The binder covered a surface formed by two target helices and a neighbouring strand and loop, with a hydrophobic patch at one end and a polar, arginine-bearing stretch at the other. The target was a DUF2203 domain-containing protein from Chloroflexota, possibly a single domain of it.

Target sequence: MPLSREFTLEEARAALRLVRDAVVELQATQRDLRAVKAQINTIGRIHLNNGVVREREMRDLRAEQRRLGEDAQRLIRAITSGGAEIKGIDDGLIDFPTTIGGVPAYWCWRAGEDEIDWWHPRSTGFSGRRPVTEV

Starting minibinder, 74 residues: SDEDEEIARLVREVRRYIRIIRRRYGAPDNQLLHFMLSILYDHAASADSPEEARRILRQLDALYREEARKAAQQ

The predicted pose of the binder on its target:
């Protein structure tokens, strides 16, 4: 049984207000995970030559990676539990399902925008965004 | 250790399997799915036992199947 729902524009705007801080936090968490993964990979290459000295550093980085991963999963659940769809984490792209003119569509928001002011058909994705005034 | 080697093998096998399936059948490939799979692979790789690694990898497989099902409905 699908759990998806459809939003009016005002429902999507209200739902966004509840989750936008979590989207920003998820963006930061992804950046932090990238940094930790890069550090783990660097130490992994060096570890073959200096294993004893690096074991504590590797353990600490793995623990941080797990904690950040758990945080990311929590944030994703918080954002999506009400029906929002995450389309991009780096850019903070969030879509809310709708139907416009009989066509499946999304109310569309990108982190940094003040409000939901755009929509697009499901088929075009973000690149086909149109102002909500042209509904 | 023997357990660490088994865990690494399990993770490699599942990662290869998912990659092959994705390429061959055109299953969903989006930023969120990729990110969530990456998290679960990392968790499985650092699991305390092969049993825990298998449990996490089953969660990963279930996630992939659910996303494939959603894509087929669209």
């Amino acid at each position: 049984m699908p759990l998806s729902r459809e939003f009016t524009l005002e429902e999507a705007r209200a739902a966004l207000r509840l989750v936008r801080d979590a989207v920003v936090e998820l963006q930061a968490t992804q950046r932090d995970l990238r940094a930790v993964k890069a550090q783990i990979n660097t130490i992994g290459r060096i570890h073959l030559n200096n294993g004893v000295v690096r074991e504590r550093e590797m353990r600490d980085l793995r623990a941080e990676q797990r904690r950040l991963g758990e945080d990311a999963q929590r944030l994703i659940r918080a954002i999506t539990s009400g029906g929002a769809e995450i389309k991009g984490i780096d850019d903070g792209l969030i879509d809310f399902p709708t139907t416009i003119g009989g066509v499946p569509a999304y109310w569309c928001w990108r982190a940094g925008e003040d409000e939901i002011d755009w929509w697009h058909p499901r088929s075009t994705g973000f690149s086909g965004r149109r102002p909500v005034t042209e509904v | 250790s023997d357990e660490d080697e088994e865990i690494a093998r399990l993770v490699r096998e599942v990662r290869r399997y998912i990659r092959i399936i994705r390429r061959r059948y055109g299953a969903p490939d989006n930023q969120l799915l990729h990110f969530m799979l990456s998290i679960l692979y990392d968790h499985a790789a650092s699991a305390d036992s092969p049993e825990e690694a298998r449990r996490i990898l089953r969660q990963l497989d279930a996630l992939y199947r659910e996303e494939a099902r959603k894509a087929a409905q669209q």

The binder's second helix formed the main interface. Its Leu32, Phe35 and Met36 gathered around target Ile76, its Ile39 lay against target Gly69 and Gln73, and its Asp42, His43 and Ser46 faced the polar stretch around target Gln65 and Arg66. All structures were computer models, and effects on binding were predicted from them, not measured. Each variant carried edits to the current lead, initially the starting design, and was compared with it.

## Variant 1

In p.Phe35Trp + p.Leu40Met, the original phenylalanine sat among target Gln30, Leu33, Ala72, Ile76 and Ile89, while the leucine grazed target Gln73. The pair was predicted to impair binding severely. Tryptophan kept most of the patch but lost target Ala72, and methionine remained peripheral. The larger indole may have fitted less well, although neither edit was tested alone.

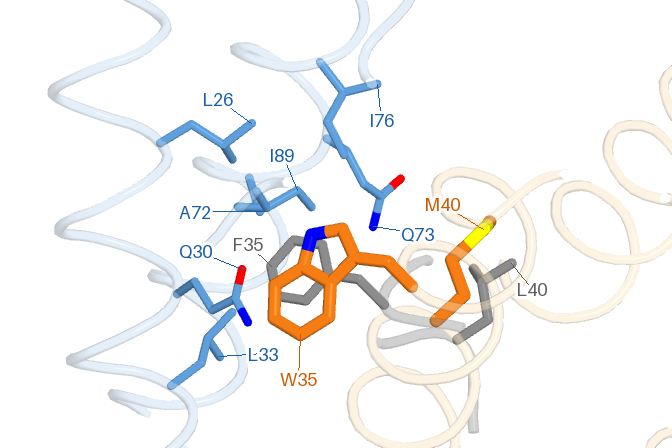
Edits p.Phe35Trp + p.Leu40Met near target Leu33, Gln73 and Ile76, with old side chains gray, new ones orange and target residues blue. Each close-up shows one of several predicted models, with close polar atoms joined by dashes; only those that persist from model to model count as bonds in the text.

## Variant 2

The edits p.Glu5Arg + p.Ser46Asn + p.Ile56Val replaced a serine hydrogen-bonded to target Arg66 and two residues, in the first and third helices, without stable target contacts. Binding was predicted to improve, and this became the current lead. Binder Asn46 lay against target Arg62, hydrogen-bonded to Gln65 and made a backbone hydrogen bond with Arg66. The longer amide's reach across this polar stretch plausibly helped, but the other edits may have contributed.

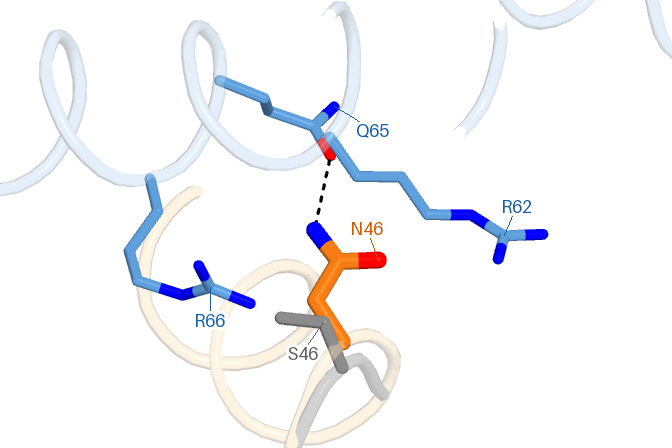
Edit p.Ser46Asn with target Arg62, Gln65 and Arg66.

## Variant 3

Before p.Leu32Tyr + p.Arg69Leu, the leucine rested on target Ile76 and Ile86, and the third-helix arginine had no lasting target partner. The combination was predicted to impair binding. Tyrosine met the same isoleucines, and the new leucine reached target Met1 and Pro2, but binder Met36 lost target Gln73. A compact aliphatic side chain may suit these isoleucines better than a ring.

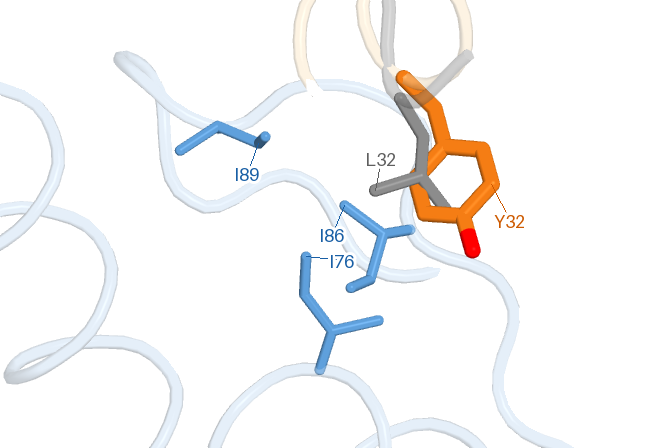
Edit p.Leu32Tyr beside target Ile76, Ile86 and Ile89.

## Variant 4

Three polar second-helix residues changed in p.Ser38Arg + p.Asp42Gly + p.Asn46Asp. The serine had hydrogen-bonded to target Lys37, the aspartate had engaged Lys37 and Gln65, and the asparagine Arg62, Gln65 and Arg66. A large impairment of binding was predicted. The binder shifted, its positions 42 and 46 disengaged, and its new arginine approached the like-charged target Arg5. Lost polar anchors and glycine's low helix propensity were both plausible causes.

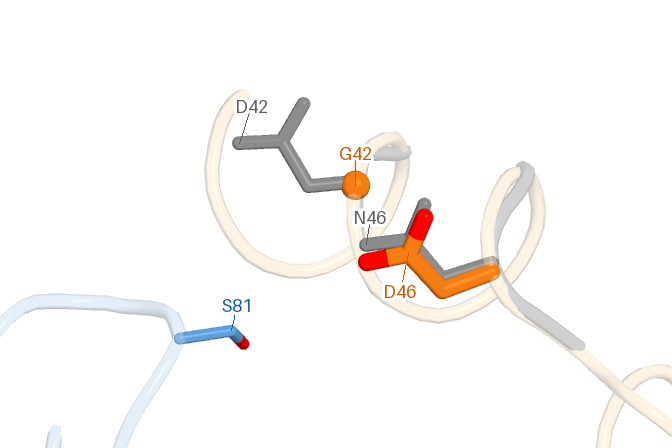
Edits p.Asp42Gly + p.Asn46Asp in an overlay of the designs, with target Ser81.

## Variant 5

The set p.Leu32Ala + p.Ile39Gln + p.Asp48Ile altered the leucine on target Ile76 and Ile86, the isoleucine on target Leu33, Gly69 and Gln73, and a loop aspartate skimming target Arg66. It was predicted to impair binding strongly. Alanine retained only Ile86, while glutamine kept Leu33 and hydrogen-bonded to target Lys37. A new salt bridge from binder Asp29 to target Lys87 apparently could not offset reduced hydrophobic coverage and lost hydrogen bonds at the polar end.

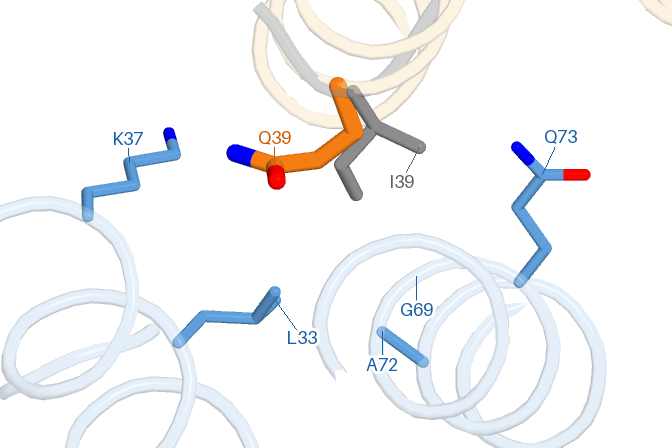
Edit p.Ile39Gln among target Leu33, Lys37, Gly69 and Gln73.

## Variant 6

In p.Met36Tyr + p.Asn46Glu + p.Gln59Met, the outgoing methionine had touched target Gln73 and Ile76, the asparagine had bonded to the polar stretch, and the glutamine to target Gln73. Predicted binding was greatly impaired. Tyrosine preserved its predecessor's contacts and glutamate formed a salt bridge with target Arg62, but the hydrogen bonds from binder positions 46 and 59 disappeared. Those bonds may have been worth more than the charge pair.

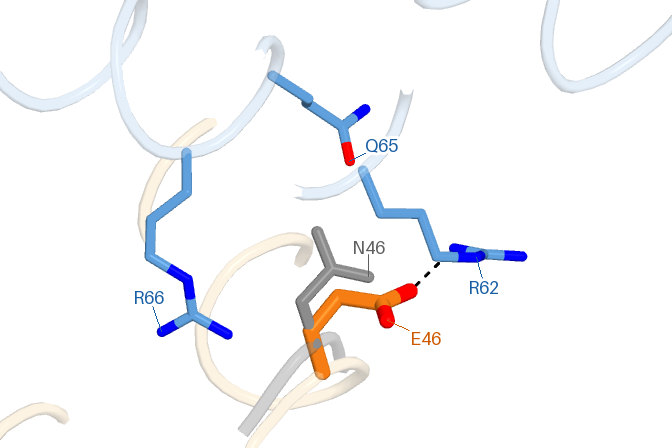
Edit p.Asn46Glu facing target Arg62, Gln65 and Arg66.

## Variant 7

Two leucines, one against target Ile76 and Ile86 and the other just reaching target Gln73, became aromatic in p.Leu32Phe + p.Leu40Phe. This was predicted to impair binding. Neither ring found new partners, while binder Met36 lost target Gln73 and binder His43 lost target Arg66. The extra bulk may have disturbed the seating of the helix.

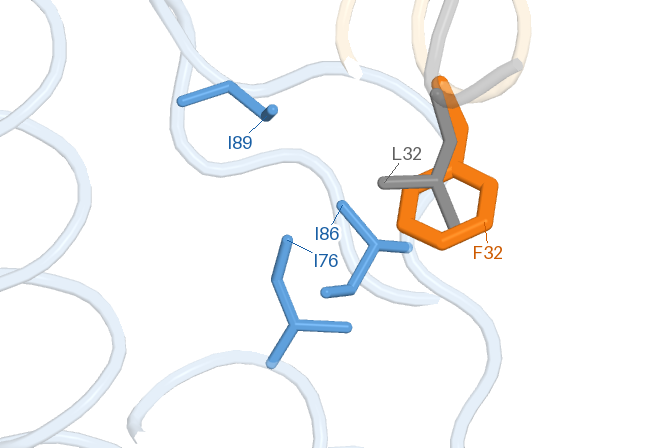
Edit p.Leu32Phe with target Ile76, Ile86 and Ile89.

## Variant 8

The edits p.Gln31Ile + p.Asn46Glu + p.Arg69Thr replaced a glutamine brushing target Lys87, Gly88 and Ile89, the asparagine at the polar stretch, and an unengaged arginine. They were predicted to impair binding severely. The binder could not be placed reliably, so no contacts explained the result, though variant 6 had also fared poorly with glutamate at position 46.

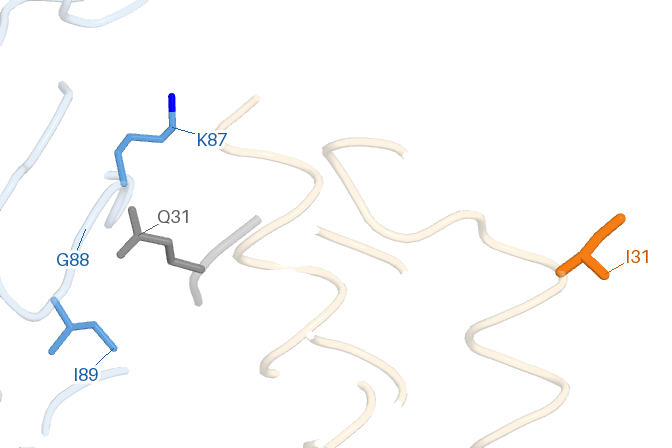
Edit p.Gln31Ile overlaid on the earlier design, near target Lys87, Gly88 and Ile89.

## Variant 9

With p.Phe35Met + p.Gln73Asn, the binder exchanged its ring in the hydrophobic patch and its own third-helix Gln73, which had hydrogen-bonded to target Ser4. The prediction was a sharp impairment of binding. Methionine touched target Leu26, Gln30 and Ile89 but missed Leu33, Ala72 and Ile76, and asparagine found no stable partner. A narrow, flexible chain probably covered the patch less well than a flat ring.

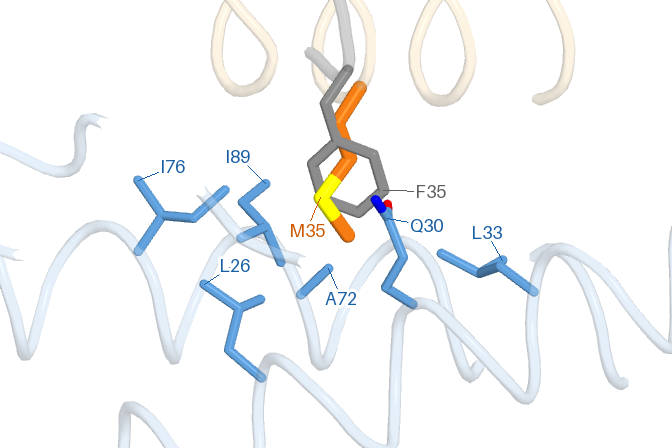
Edit p.Phe35Met among target Leu26, Gln30, Ile76 and Ile89.

## Variant 10

The combination p.Phe35Glu + p.Leu40Phe + p.Gln74Met changed the same ring, the leucine bordering target Gln73, and the terminal glutamine, which had a backbone hydrogen bond with target Arg122. Binding was predicted to be heavily impaired. No dependable arrangement of the complex emerged. Burying a carboxylate in the hydrophobic patch would be costly, but that inference rested on chemistry alone.

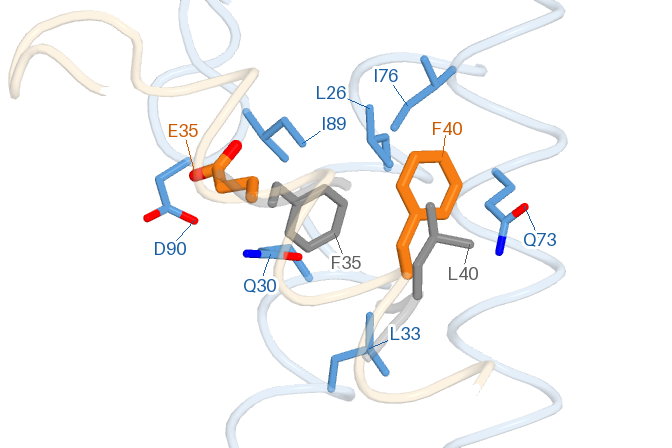
Edits p.Phe35Glu + p.Leu40Phe with target Leu33, Gln73, Ile76 and Ile89.

## Variant 11

In p.Gln31Asn + p.Phe35Trp + p.Asn46Thr, the original residues had respectively skirted target Lys87 to Ile89, occupied the hydrophobic patch and bonded to the polar stretch. Together the edits were predicted to impair binding greatly. Tryptophan nevertheless kept all the phenylalanine's partners, adding target Leu26 and a hydrogen bond to Gln30. Threonine lacked the bond to target Gln65, and binder Leu32 lost target Ile86, suggesting that local gains came with costs elsewhere.

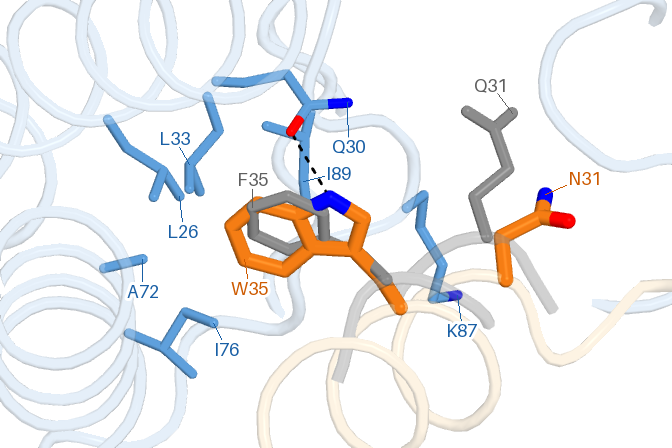
Edits p.Gln31Asn + p.Phe35Trp near target Leu26, Gln30, Lys87 and Ile89.

## Variant 12

Three binder glutamines changed in p.Gln31Ile + p.Gln73Asn + p.Gln74Asp. The first had lightly touched target Lys87 to Ile89, the second had bonded to target Ser4, and the third had a backbone bond with target Arg122. Severe impairment of binding was predicted. The binder's placement was uncertain, as in variant 8, which shared p.Gln31Ile, and the cause remained unresolved.

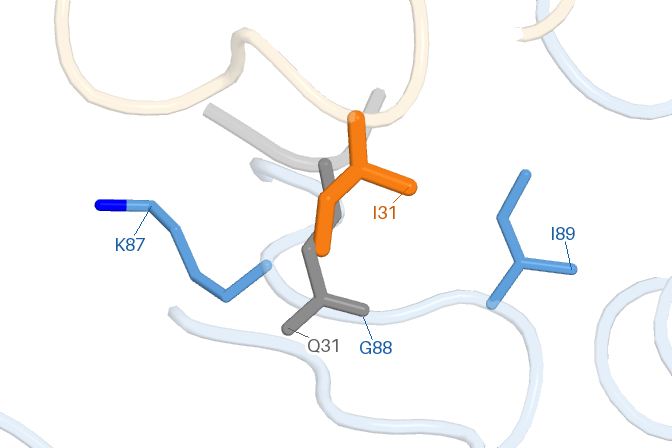
Edit p.Gln31Ile beside target Lys87, Gly88 and Ile89.

## Variant 13

The edits p.Phe35Gln + p.Ile39Tyr + p.His43Glu ran along one helical face, whose residues had contacted the hydrophobic patch, the area around target Gly69, and target Arg66. They were predicted to impair binding. Glutamine hydrogen-bonded to target Gln30 and touched Ile89, while glutamate only grazed target Gln73. Tyrosine reached target Leu33, Ala72 and Ile76, perhaps partly standing in for the missing phenylalanine.

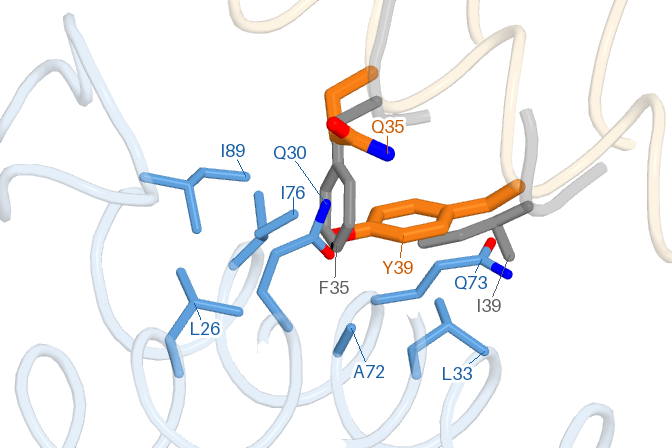
Edits p.Phe35Gln + p.Ile39Tyr among target Gln30, Leu33, Ala72 and Ile76.

## Variant 14

The pair p.Ala27Ser + p.Gln73Ala replaced a loop alanine without persistent target contact and the binder glutamine bonded to target Ser4. It was predicted to improve binding and was carried forward as the current lead. Serine stayed unengaged, and alanine just reached target Pro2. Elsewhere, binder His43 gained a hydrogen bond to target Gln73, while binder Asp42 lost its salt bridge with target Lys37. These contacts did not clearly explain the gain.

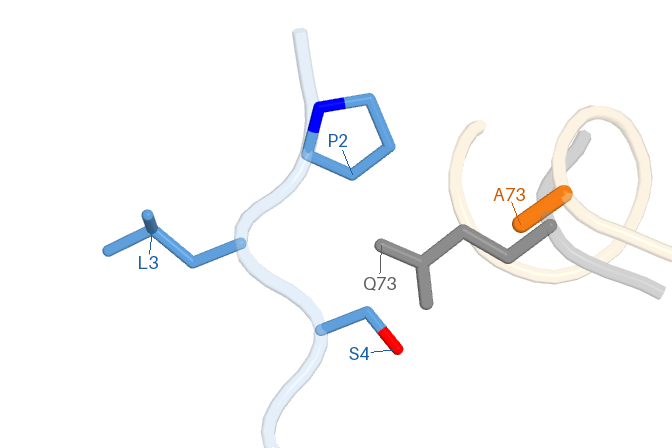
Binder edit p.Gln73Ala near target Pro2, Leu3 and Ser4.

## Variant 15

Before p.Gln31Arg + p.Phe35Gln + p.Arg69Trp, the glutamine hydrogen-bonded to the backbone of target Lys87, the phenylalanine filled the hydrophobic patch, and the arginine had no regular partner. The set was predicted to impair binding strongly. The new arginine added a salt bridge with target Asp91, and tryptophan met target Met1 and Pro2. However, binder Gln35 retained only target Ile89, and binder Asp42 lost target Gln65. Peripheral gains seemingly could not repay central losses.

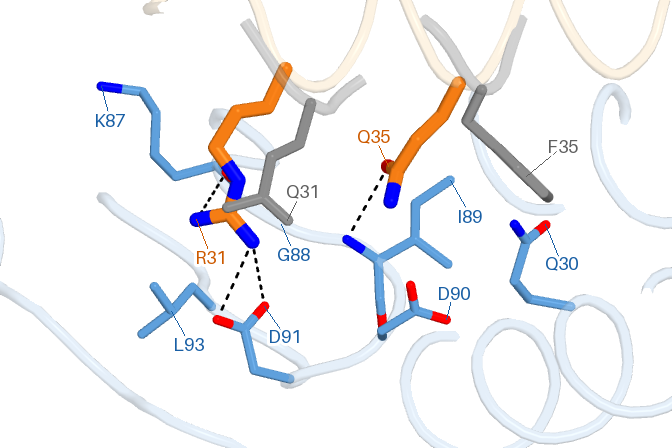
Edits p.Gln31Arg + p.Phe35Gln with target Lys87, Ile89 and Asp91.

## Variant 16

In p.Met36Leu + p.Asp42Gln, the methionine had leaned on target Ile76 and the aspartate had hydrogen-bonded to target Gln65. Modelled binding was greatly impaired. The binder adopted a different placement, with the leucine against target Ala14 and Leu18. The aspartate may have helped to position the helix, although its effect was not isolated.

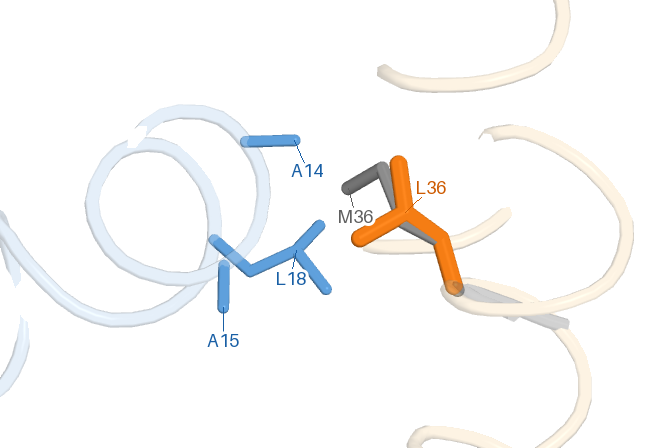
Edit p.Met36Leu in an overlay of the designs, with target Ala14, Ala15 and Leu18.

## Variant 17

The edits p.Phe35Arg + p.Leu40Lys + p.Asp42Ala replaced the ring in the hydrophobic patch, the leucine near target Gln73 and the aspartate bonded to target Gln65. They were predicted to impair binding severely, and modelling yielded no trustworthy complex. Added positive charge would plausibly suit neither the nonpolar patch nor the nearby target arginines.

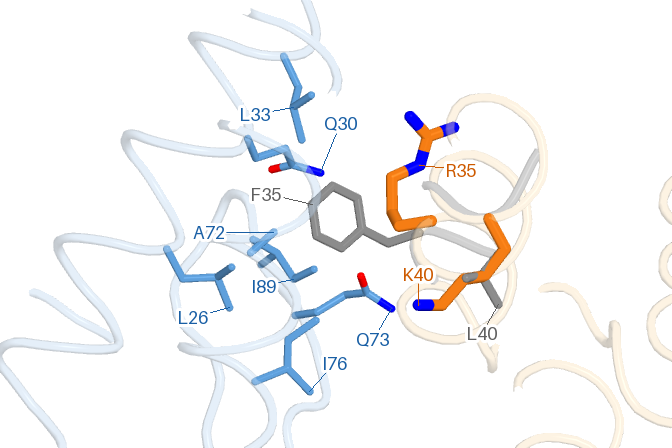
Edits p.Phe35Arg + p.Leu40Lys overlaid on the earlier design, near target Leu33, Gln73 and Ile76.

## Variant 18

The pair p.Leu40Asp + p.Arg69Trp changed a leucine in marginal contact with target Gln73 and an arginine with no consistent partner. Binding was predicted to be impaired. Aspartate hydrogen-bonded to target Gln73 while binder His43 lost its bond to that residue, and tryptophan lay against target Met1. One hydrogen bond may simply have displaced another, at the price of a poorer helix former.

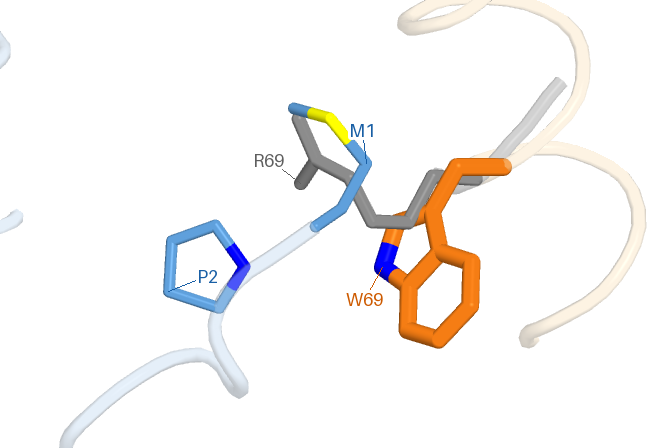
Edit p.Arg69Trp beside target Met1 and Pro2.

## Variant 19

In p.Tyr25Phe + p.Met36Glu + p.His43Phe, the first-helix tyrosine had lacked stable target contact, the methionine had touched target Ile76, and the histidine had met target Arg66 and Gly69 and bonded to Gln73. The edits were predicted to improve binding, making this the current lead. Binder Phe43 spread across target Arg66, Gly69, Glu70 and Gln73, binder Gln59 hydrogen-bonded to target Gln73, and the glutamate only brushed Ile76. Glycine leaves an open space on a helix, so the ring's fit over Gly69 was a likely, though unisolated, contributor.

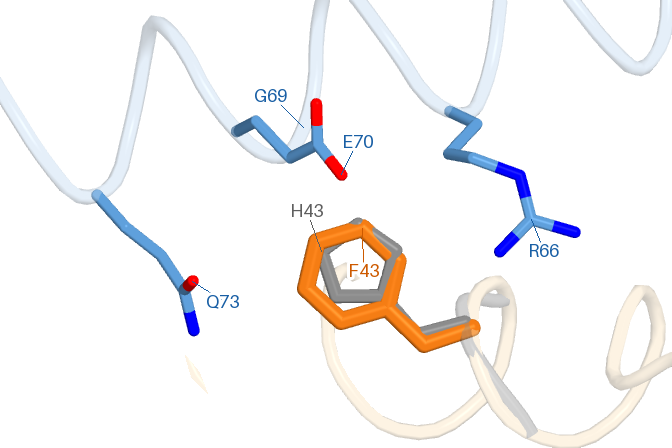
Edit p.His43Phe with target Arg66, Gly69, Glu70 and Gln73.

## Final design and target preferences

Variant 19 was the best design overall, with predicted binding greatly improved over the start. It combined the edits of variants 2, 14 and 19, and its interface was modelled with confidence.

Final sequence: SDEDREIARLVREVRRYIRIIRRRFGSPDNQLLHFELSILYDFAANADSPEEARRVLRQLDALYREEARKAAAQ

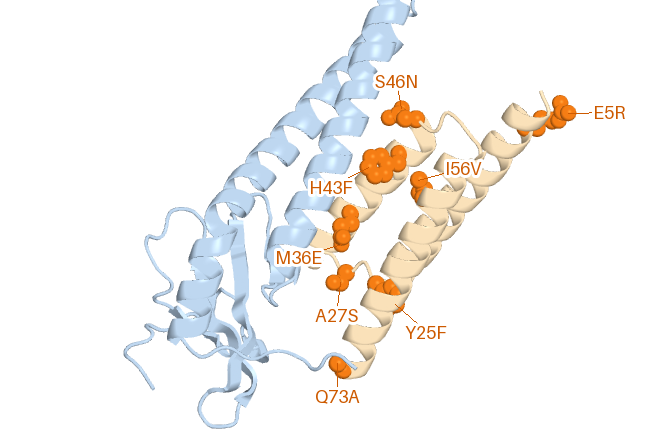
The whole final complex, with the target pale blue, the binder pale orange and side chains differing from the start as orange spheres.

Because edits always came in groups, preferences at single positions remained inferences. At the hydrophobic end, the predictions favored a medium aliphatic residue, binder Leu32, on target Ile76 and Ile86, and a plain aromatic ring, binder Phe35, among target Leu33, Ala72, Ile76 and Ile89. In the middle, they favored nonpolar cover of target Gly69 and Gln73 by binder Ile39 and Phe43. At the polar end, they favored short polar side chains, binder Asp42 and Asn46, around target Gln65, with binder Asp48 and Glu52 forming salt bridges to target Arg66 in the final model.

The predictions disfavored every variant that replaced binder Phe35, whether with a larger, more flexible, polar or charged residue, and every one that replaced Ile39 or Asp42. They also argued against alanine or aromatics at binder position 32, against acids or threonine at position 46, and against trading the central contacts of the second helix for new ones at the rim.